# Nanobody design against a periplasmic divalent cation tolerance protein

The target is a periplasmic divalent cation tolerance protein from Pseudomonadota, and the binder is a nanobody (VHH) of 114 residues.

Target sequence: MHSQYIQLQVTVNDRKLAEQLIRALLQKRLIACGQCLPKMDSYYQWQGKIAIDEEYLLLLKTRRQHYQAAEQMIIKHHPYETPEIIATDIAVGHKAYLTWIQDET

Starting nanobody: QVQLVESGGGLVQAEGSLRLSCLVSGDIFDGSLVGWYRQAPGKQREFVARISPRGGNLYADSVRGRFTISKDNSKKTLYLQMGSLQPEDTAVYYCRLLYLDVYWGQGTQVTVSS

Here is the predicted structure of the unmutated complex.
């Protein structure tokens, strides 16, 4: 029904903040791995118009049980009132890698 | 077709203030990512500030707390209020707009004397 393992997807507009969040989450063992993708253009609906921003996507590997604590830490430091924080199930994966996620979180 | 025209630069004493303006021609201002960059002689152009539509306007560390970015959609104008100016803030300041393409203004000189 639900995977024990999840990948969080978080968008930030500041590369320095991205690094700070990943480091903080790793230090608290709320994630096993964090990746910050290169700067991207984000297009979205805003107040009836199409808006654009330059942002960074964070991919964070963890266990489902840590989602709420990770979300709270991200919200605490995020400059947006409504930040993008979503999670997808890791349906299948290399067993040793998934075991490692469990061991490091 | 799209033009960005900066104004408000000049000579100012250290600890002084200036307000830069960037007037954008064309109908794309409201949905665009707008911001300020600067380039000192012999240095690379560097980010100063930009407006984030969803919140959390972004500032370079060197200007945070001293500079304030804002815009007026009805006037299609981007602003940079610069306070507590120091000689290292001396540069040509450029307005940047991103929508589908990147547009730059011609730049306005800011000189901070000690």
């Amino acid at each position: 029904m639900h995977s024990q393992y999840i990948q969080l997807q978080v968008t930030v507009n500041d590369r320095k903040l991205a690094e700070q969040l990943i480091r903080a989450l790793l230090q608290k063992r709320l994630i096993a791995c964090g990746q910050c993708l290169p700067k991207m253009d984000s297009y979205y609906q805003w107040q009836g118009k199409i808006a654009i921003d330059e942002e960074y996507l964070l991919l964070l590997k963890t266990r489902r049980q840590h989602y709420q604590a990770a979300e709270q830490m991200i919200i605490k430091h995020h400059p947006y009132e409504t930040p993008e924080i979503i999670a997808t199930d890791i349906a299948v994966g290399h067993k040793a890698y998934l075991t490692w996620i469990q061991d490091e979180t | 077709q799209v033009q960005l025209v900066e104004s408000g630069g000049g000579l100012v004493q250290a600890e002084g203030s200036l307000r830069l303006s960037c007037l954008v021609s064309g109908d794309i201002f409201d949905g665009s990512l707008v911001g300020w960059y600067r380039q000192a002689p012999g240095k690379q152009r560097e980010f100063v500030a930009r407006i984030s539509p969803r919140g959390g306007n972004l500032y370079a560390d060197s200007v945070r707390g001293r500079f304030t970015i804002s815009k007026d959609n009805s006037k299609k104008t981007l602003y940079l209020q610069m306070g507590s100016l120091q000689p290292e803030d001396t540069a040509v300041y450029y307005c940047r707009l991103l929508y589908l393409d990147v547009y730059w203004g011609q730049g306005t000189q800011v000189t901070v004397s000690s």

The site on the target is built mainly from strand residues between D41 and Y56, along with loop residues such as N13, D14, P79 and Y80 and the helix residue K16. Numbering is sequential along each chain and follows no antibody scheme.

All structures here are predicted, and every effect is computed from the modelled interface rather than measured. Each design is compared with the reference, the best design so far. The first reference is the starting nanobody, which has no reliable placement on the target.

## The CDR loops and the binding pose

Design 1 makes P53V+G56N in CDR2, where neither original residue has an assignable partner. Predicted binding is essentially unchanged, and the mutations are not kept. Binder V53 rests against target W46, while N56 only grazes target P79, contacts that apparently add little.

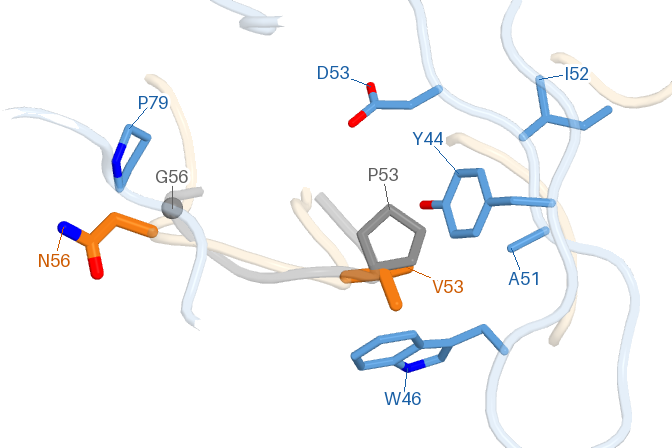
P53V+G56N near target W46 and P79, with old side chains in gray, new ones in orange and target residues in blue. Dashes in these pictures mark polar contacts in a single prediction; only those that persist from model to model count as bonds in the text.

Design 2, G31V+S52Y, enlarges small residues in CDR1 and CDR2 whose contacts are likewise unknown. The result is a predicted loss. The nanobody still lacks a dependable pose, so no contact explains it.

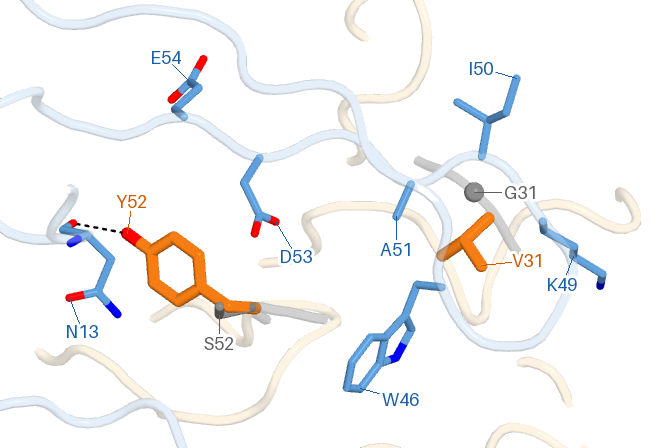
G31V+S52Y with target N13, K49, A51 and D53.

In design 3, L33F+L58V replaces a CDR1 leucine and a CDR2 leucine, both without defined partners. Predicted affinity falls. Placement remains uncertain, and the effect of the aromatic ring cannot be separated from that of the shorter valine.

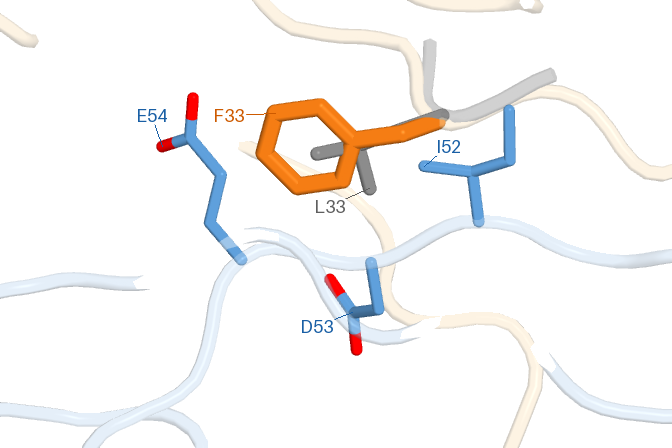
L33F beside target I52, D53 and E54.

Design 4, R54K+Y99I, keeps a positive charge in CDR2 and removes an aromatic ring from CDR3, at positions with no established contacts. Predicted binding is reduced, with no trustworthy pose to suggest why.

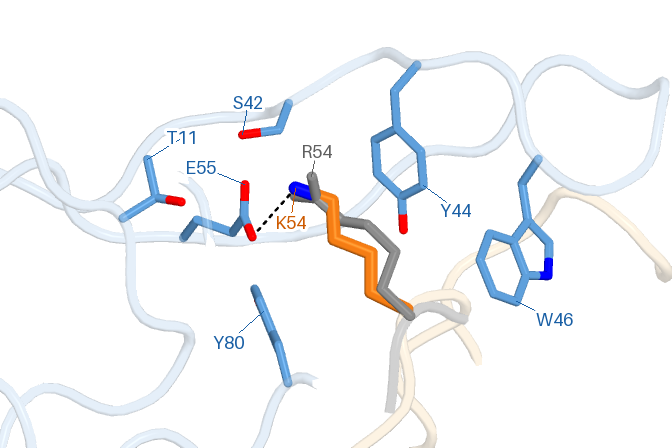
R54K among target Y44, W46, E55 and Y80.

Design 5 combines L33I+Y99R, moving the side-chain branch at 33 closer to the backbone and adding charge at 99. Neither old residue has a known partner. This is a predicted loss, and the new residues cannot be placed reliably either.

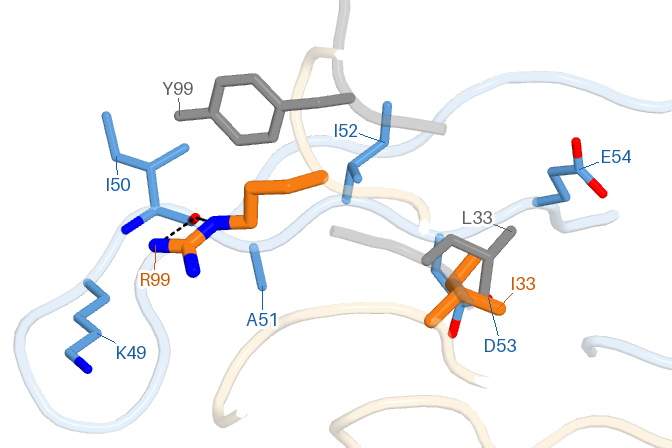
L33I+Y99R along target residues K49 to E54.

Design 6, L33T+R54G, trades a leucine for a small polar residue and deletes an arginine side chain, again without known starting contacts. Predicted affinity drops. The complex is too uncertain for a structural explanation.

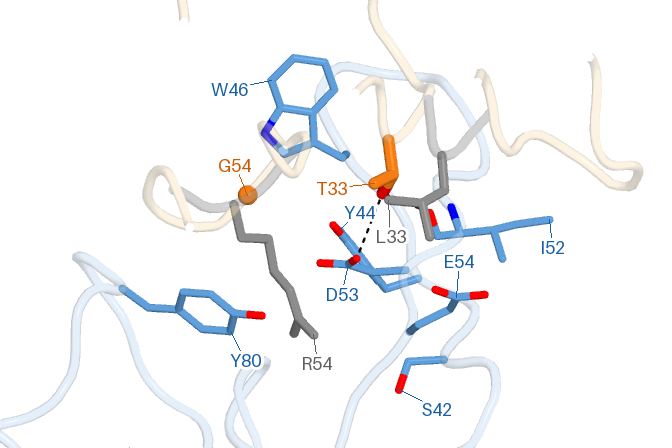
L33T+R54G with target Y44, W46, D53, E54 and Y80.

Design 7 pairs G31V+L58V, mutations tried separately in designs 2 and 3, at a glycine and a leucine with undefined contacts. The predicted gain is large, and this design becomes the reference. A pose now emerges in which binder V31 packs against target K49 and A51 and forms a backbone-to-backbone hydrogen bond with target I52. Binder V58 lies against target N13 and D14.

Valine favors an extended backbone, so it may help CDR1 pair with the target strand. Neither mutation is tested alone, however, and their earlier losses may reflect the accompanying S52Y and L33F.

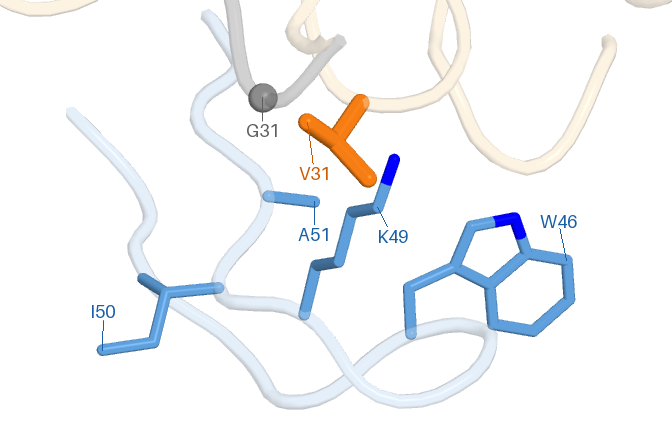
G31V next to target W46, K49, I50 and A51.

## Along the target strand from K49 to E54

Design 8 makes L98P+Y99W in CDR3. In the reference, L98 leans on target E54, while Y99 packs against target I52 and hydrogen bonds to the backbone of target I50. Predicted binding is reduced. P98 only brushes the target, W99 keeps the packing without the hydrogen bond, and binder L100 leaves target I52. These losses seem to outweigh a new salt bridge from binder R96 to target E54.

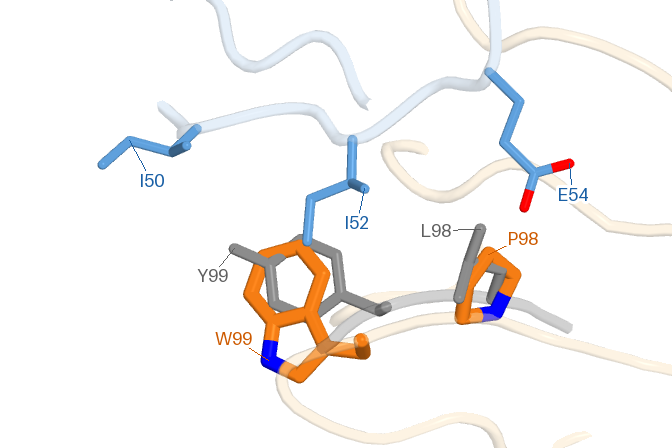
L98P+Y99W with target I50, I52 and E54.

Design 9, S52I+V58T, alters a serine that hydrogen bonds to target N13 and D53 and the valine lying on target N13 and D14. Predicted affinity falls sharply, and the pose is no longer reliable. Isoleucine may be too bulky for the serine's place, although the more polar threonine could also contribute.

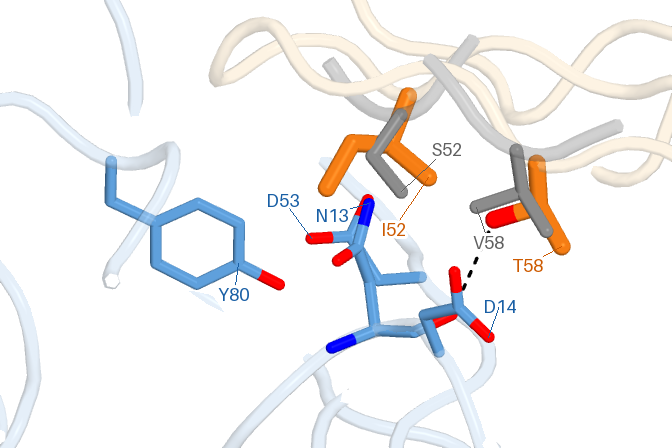
S52I+V58T near target N13, D14, D53 and Y80.

Design 10 introduces D27S+V31I in CDR1. Binder D27 has a backbone hydrogen bond to target K49, and V31 contacts target K49, A51 and the I52 backbone. The outcome is a predicted loss. S27 hardly reaches K49, and I31 retains the packing but loses the backbone pairing, perhaps because its extra bulk shifts the loop. Binder R96 gains a salt bridge to target E54 and binder R64 no longer sits near the like charge of target K16, but these changes do not compensate.

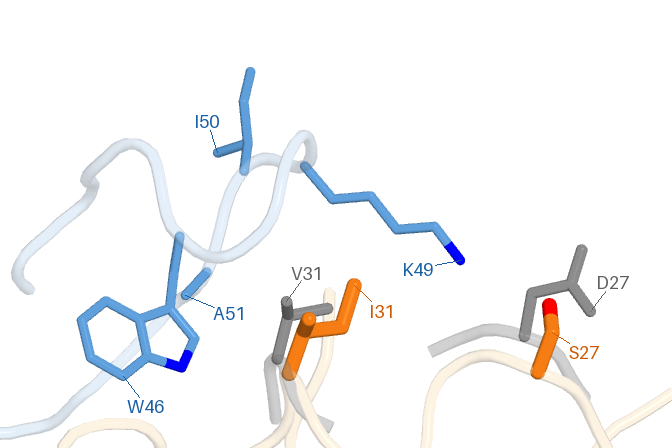
D27S+V31I beside target W46, K49, I50 and A51.

Design 11 is the single mutation L33K, at a leucine resting on target E54. Predicted binding is reduced. The lysine nevertheless forms salt bridges with target D53 and E54 and hydrogen bonds to the E54 backbone. Elsewhere, binder R50 pairs with target D14, and V58 loses its packing on target N13. The contacts do not readily explain the loss, though partly burying a charge may cost more than the salt bridges return.

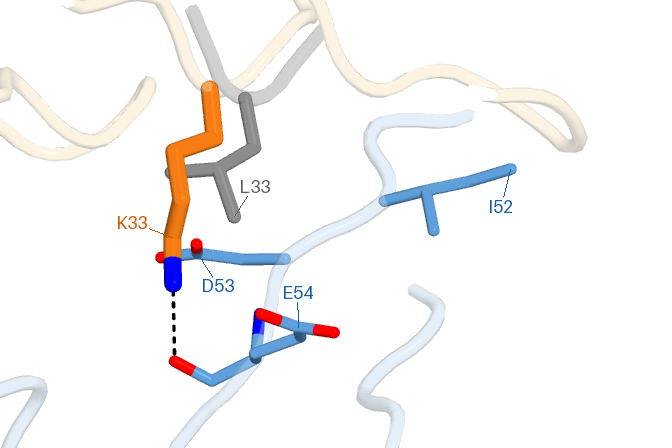
L33K with target I52, D53 and E54.

Design 12 makes P53V+R96K. Binder P53 sits against target A51 and D53 with a backbone hydrogen bond to W46, whereas R96 only skims target E54. Predicted affinity falls. V53 adds packing on W46 and shifts its backbone bond to target D53, and K96 remains peripheral. Hydrogen bonds from binder S52 to target D53 and from binder R54 to target Y44 disappear, suggesting that CDR2 settles less favorably in this pose.

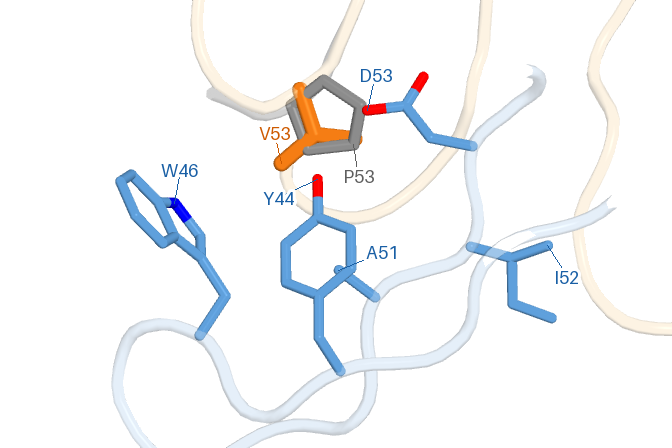
P53V among target Y44, W46, A51 and D53.

Design 13, V31E+S32Q, replaces the valine paired with the target strand and a serine in slight contact with target I52. A predicted loss follows. E31 lies against target W46 and Q47 instead, without the backbone pairing, and Q32 makes only glancing contacts. Binder D30 loses its salt bridge to target K49, and Y99 loses its hold on target I50 and I52. Weaker engagement of the strand probably outweighs new salt bridges from binder R64 and R96 to target D14 and E54, respectively.

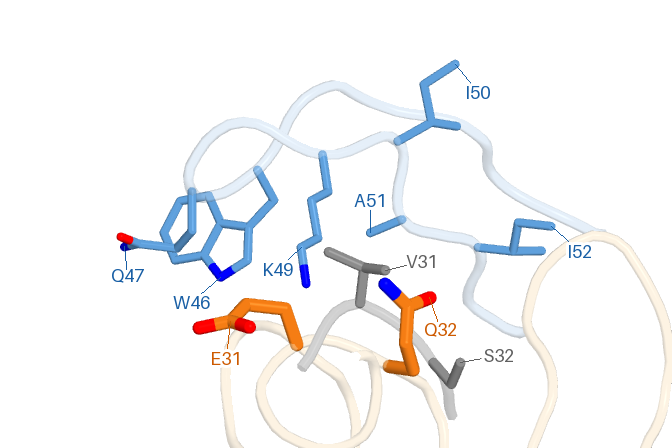
V31E+S32Q near target W46, Q47, K49 and I52.

## CDR3 and CDR2 on either side of the strand

Design 14 makes L100P, at a CDR3 leucine that packs against target I52. Predicted binding is improved, and the mutation joins the reference. P100 keeps the I52 contact, and neighboring Y99 gains packing on target A51. Proline restricts the backbone, so it may hold CDR3 in a shape that suits the strand.

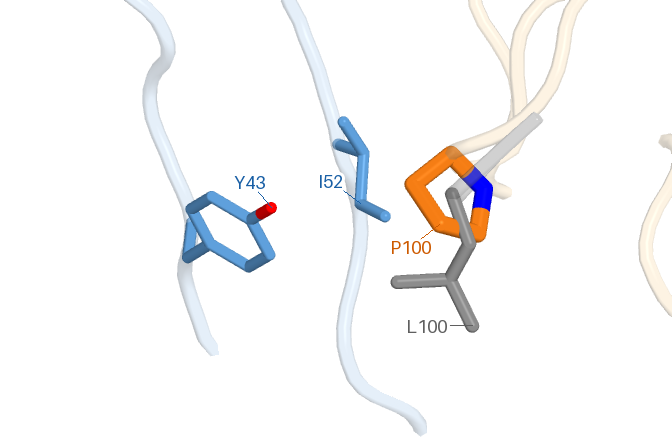
L100P beside target Y43 and I52.

Design 15, S52G+L98K, removes the serine side chain at a position bonded to target N13 and D53 and replaces the leucine lying on target E54. Predicted affinity rises, and both mutations are carried forward. K98 still packs against E54 and now forms salt bridges with target D41 and E54, while G52 scarcely meets D53. Binder P53 loses its backbone bond to target W46, and Y99 its packing on target A51. Matching the acidic patch with a positive charge is a plausible source of the gain, but the glycine may share the credit.

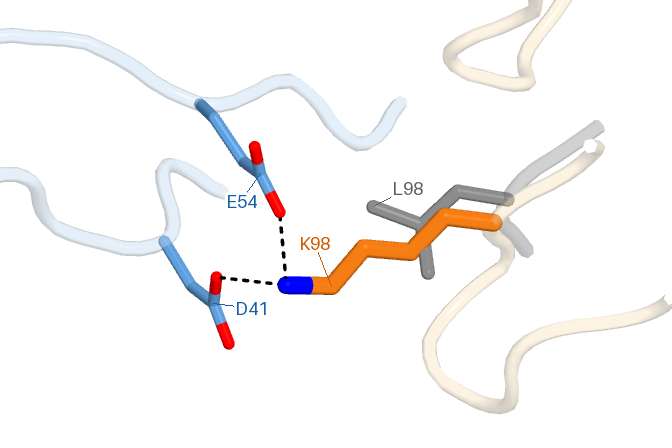
L98K with target D41 and E54.

Design 16 tests G56P+R96T. Binder G56 has a backbone hydrogen bond to target N13, and R96 lightly contacts target E54. Predicted binding is reduced. P56 keeps the bond and adds packing on target N13, P79 and Y80, while T96 has no persistent partner. Binder P53 gains contact with target W46, but both it and L33 lose their packing on target D53, so the new contacts may come at the expense of the fit along the strand.

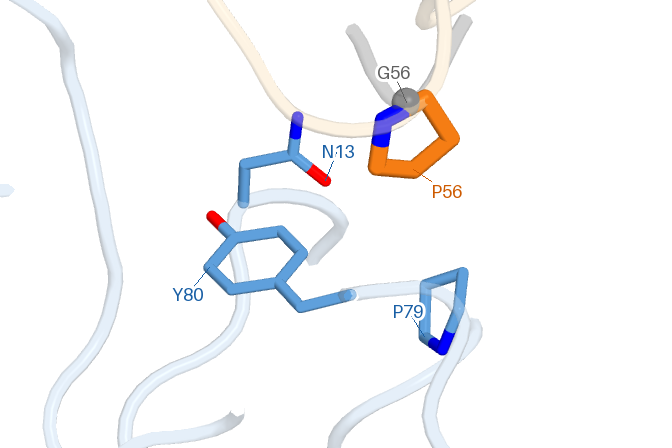
G56P near target N13, P79 and Y80.

Design 17 makes R54Y+Y99F. Binder R54 lies against target Y44, W46 and Y80 and forms a salt bridge with E55, while Y99 bonds to the target I50 backbone and rests on I52. The predicted loss is large. Y54 retains only Y44 and W46. F99 packs along target I50 to I52 without the hydrogen bond, and binder P100 leaves I52. Aromatic packing seems a poor substitute for these polar interactions, though each mutation's share is unknown.

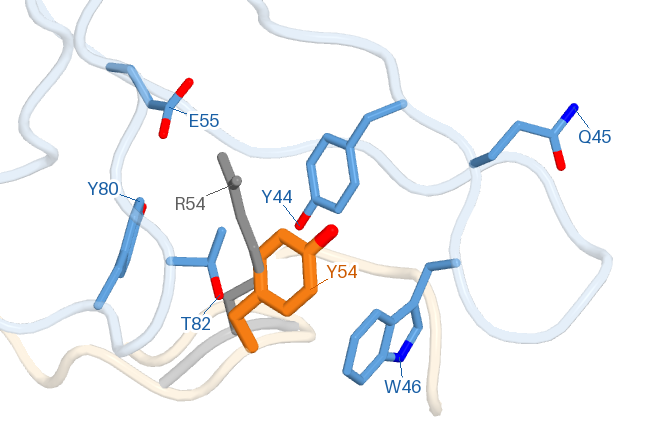
R54Y among target Y44, W46, E55 and Y80.

Design 18 is G52F alone, at a glycine that just reaches target D53. Predicted affinity falls steeply. F52 packs against target N13 and D53, and binder R54 gains a salt bridge to D53. However, binder L33 and P53 lose their packing on D53, and R50 loses its hydrogen bond to the target N13 backbone. The ring probably wedges its neighbors away, consistent with the losses in designs carrying tyrosine or isoleucine here.

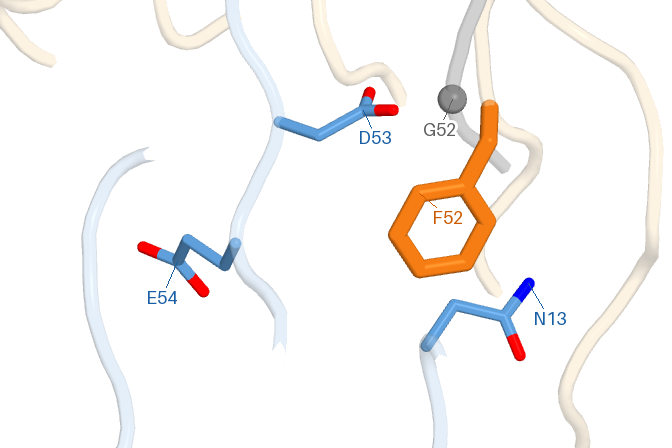
G52F with target N13, D53 and E54.

Design 19, V58P+P100F, changes the valine on target N13 and D14 and the proline on target I52. Predicted binding is about the same, so the reference stands. P58 keeps the valine's contacts, and F100 spreads over target Y43, I50 and I52. Binder G55 adds a backbone hydrogen bond to target N13, and R64 meets target K16. The extra contacts bring no net benefit, perhaps because they only offset the loss of proline's rigidity at 100.

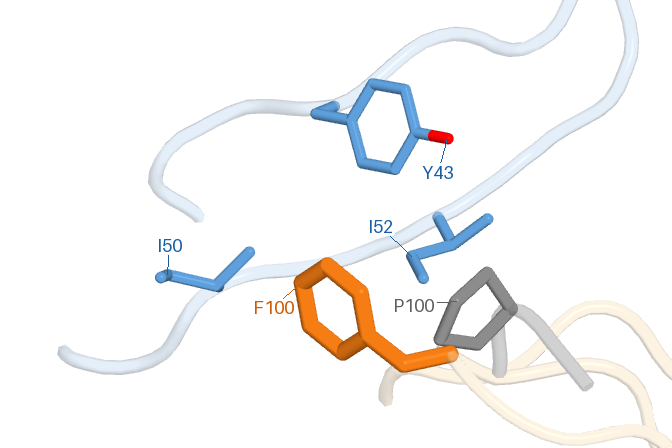
P100F beside target Y43, I50 and I52.

## The whole interface

The best design overall is design 15, which carries G31V+S52G+L58V+L98K+L100P. It shows a large predicted gain over the starting nanobody, and its interface is modelled with moderate confidence.

Final nanobody: QVQLVESGGGLVQAEGSLRLSCLVSGDIFDVSLVGWYRQAPGKQREFVARIGPRGGNVYADSVRGRFTISKDNSKKTLYLQMGSLQPEDTAVYYCRLKYPDVYWGQGTQVTVSS

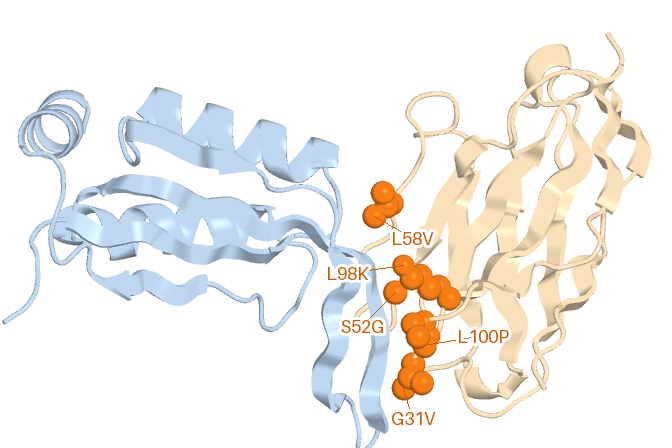
The final complex, with the target in pale blue, the binder in pale orange and side chains that differ from the start as orange spheres.

The predictions favor a binder that follows the target strand around I52. In CDR1, V31 and L33 both hydrogen bond to that residue's backbone while their aliphatic side chains pack alongside, and D30 pairs with target K49. In CDR3, the favored combination is lysine at 98 facing target D41 and E54, tyrosine at 99 bonding to the target I50 backbone, and proline at 100 against target I52.

In CDR2, the models prefer a very small residue at 52, proline at 53, and arginine at 54, which can both lie against the target's aromatic residues and reach E55. Binder R50, G56 and a compact residue at 58 engage the target loop at N13 and D14, and framework D61 pairs with target K16.

The predictions argue most directly against bulk at binder position 52 and lysine at 33. They also disfavor replacing V31, R54 or Y99, although that evidence comes from paired mutations. Added salt bridges or packing tend not to improve predicted binding when they disturb the existing fit along the strand.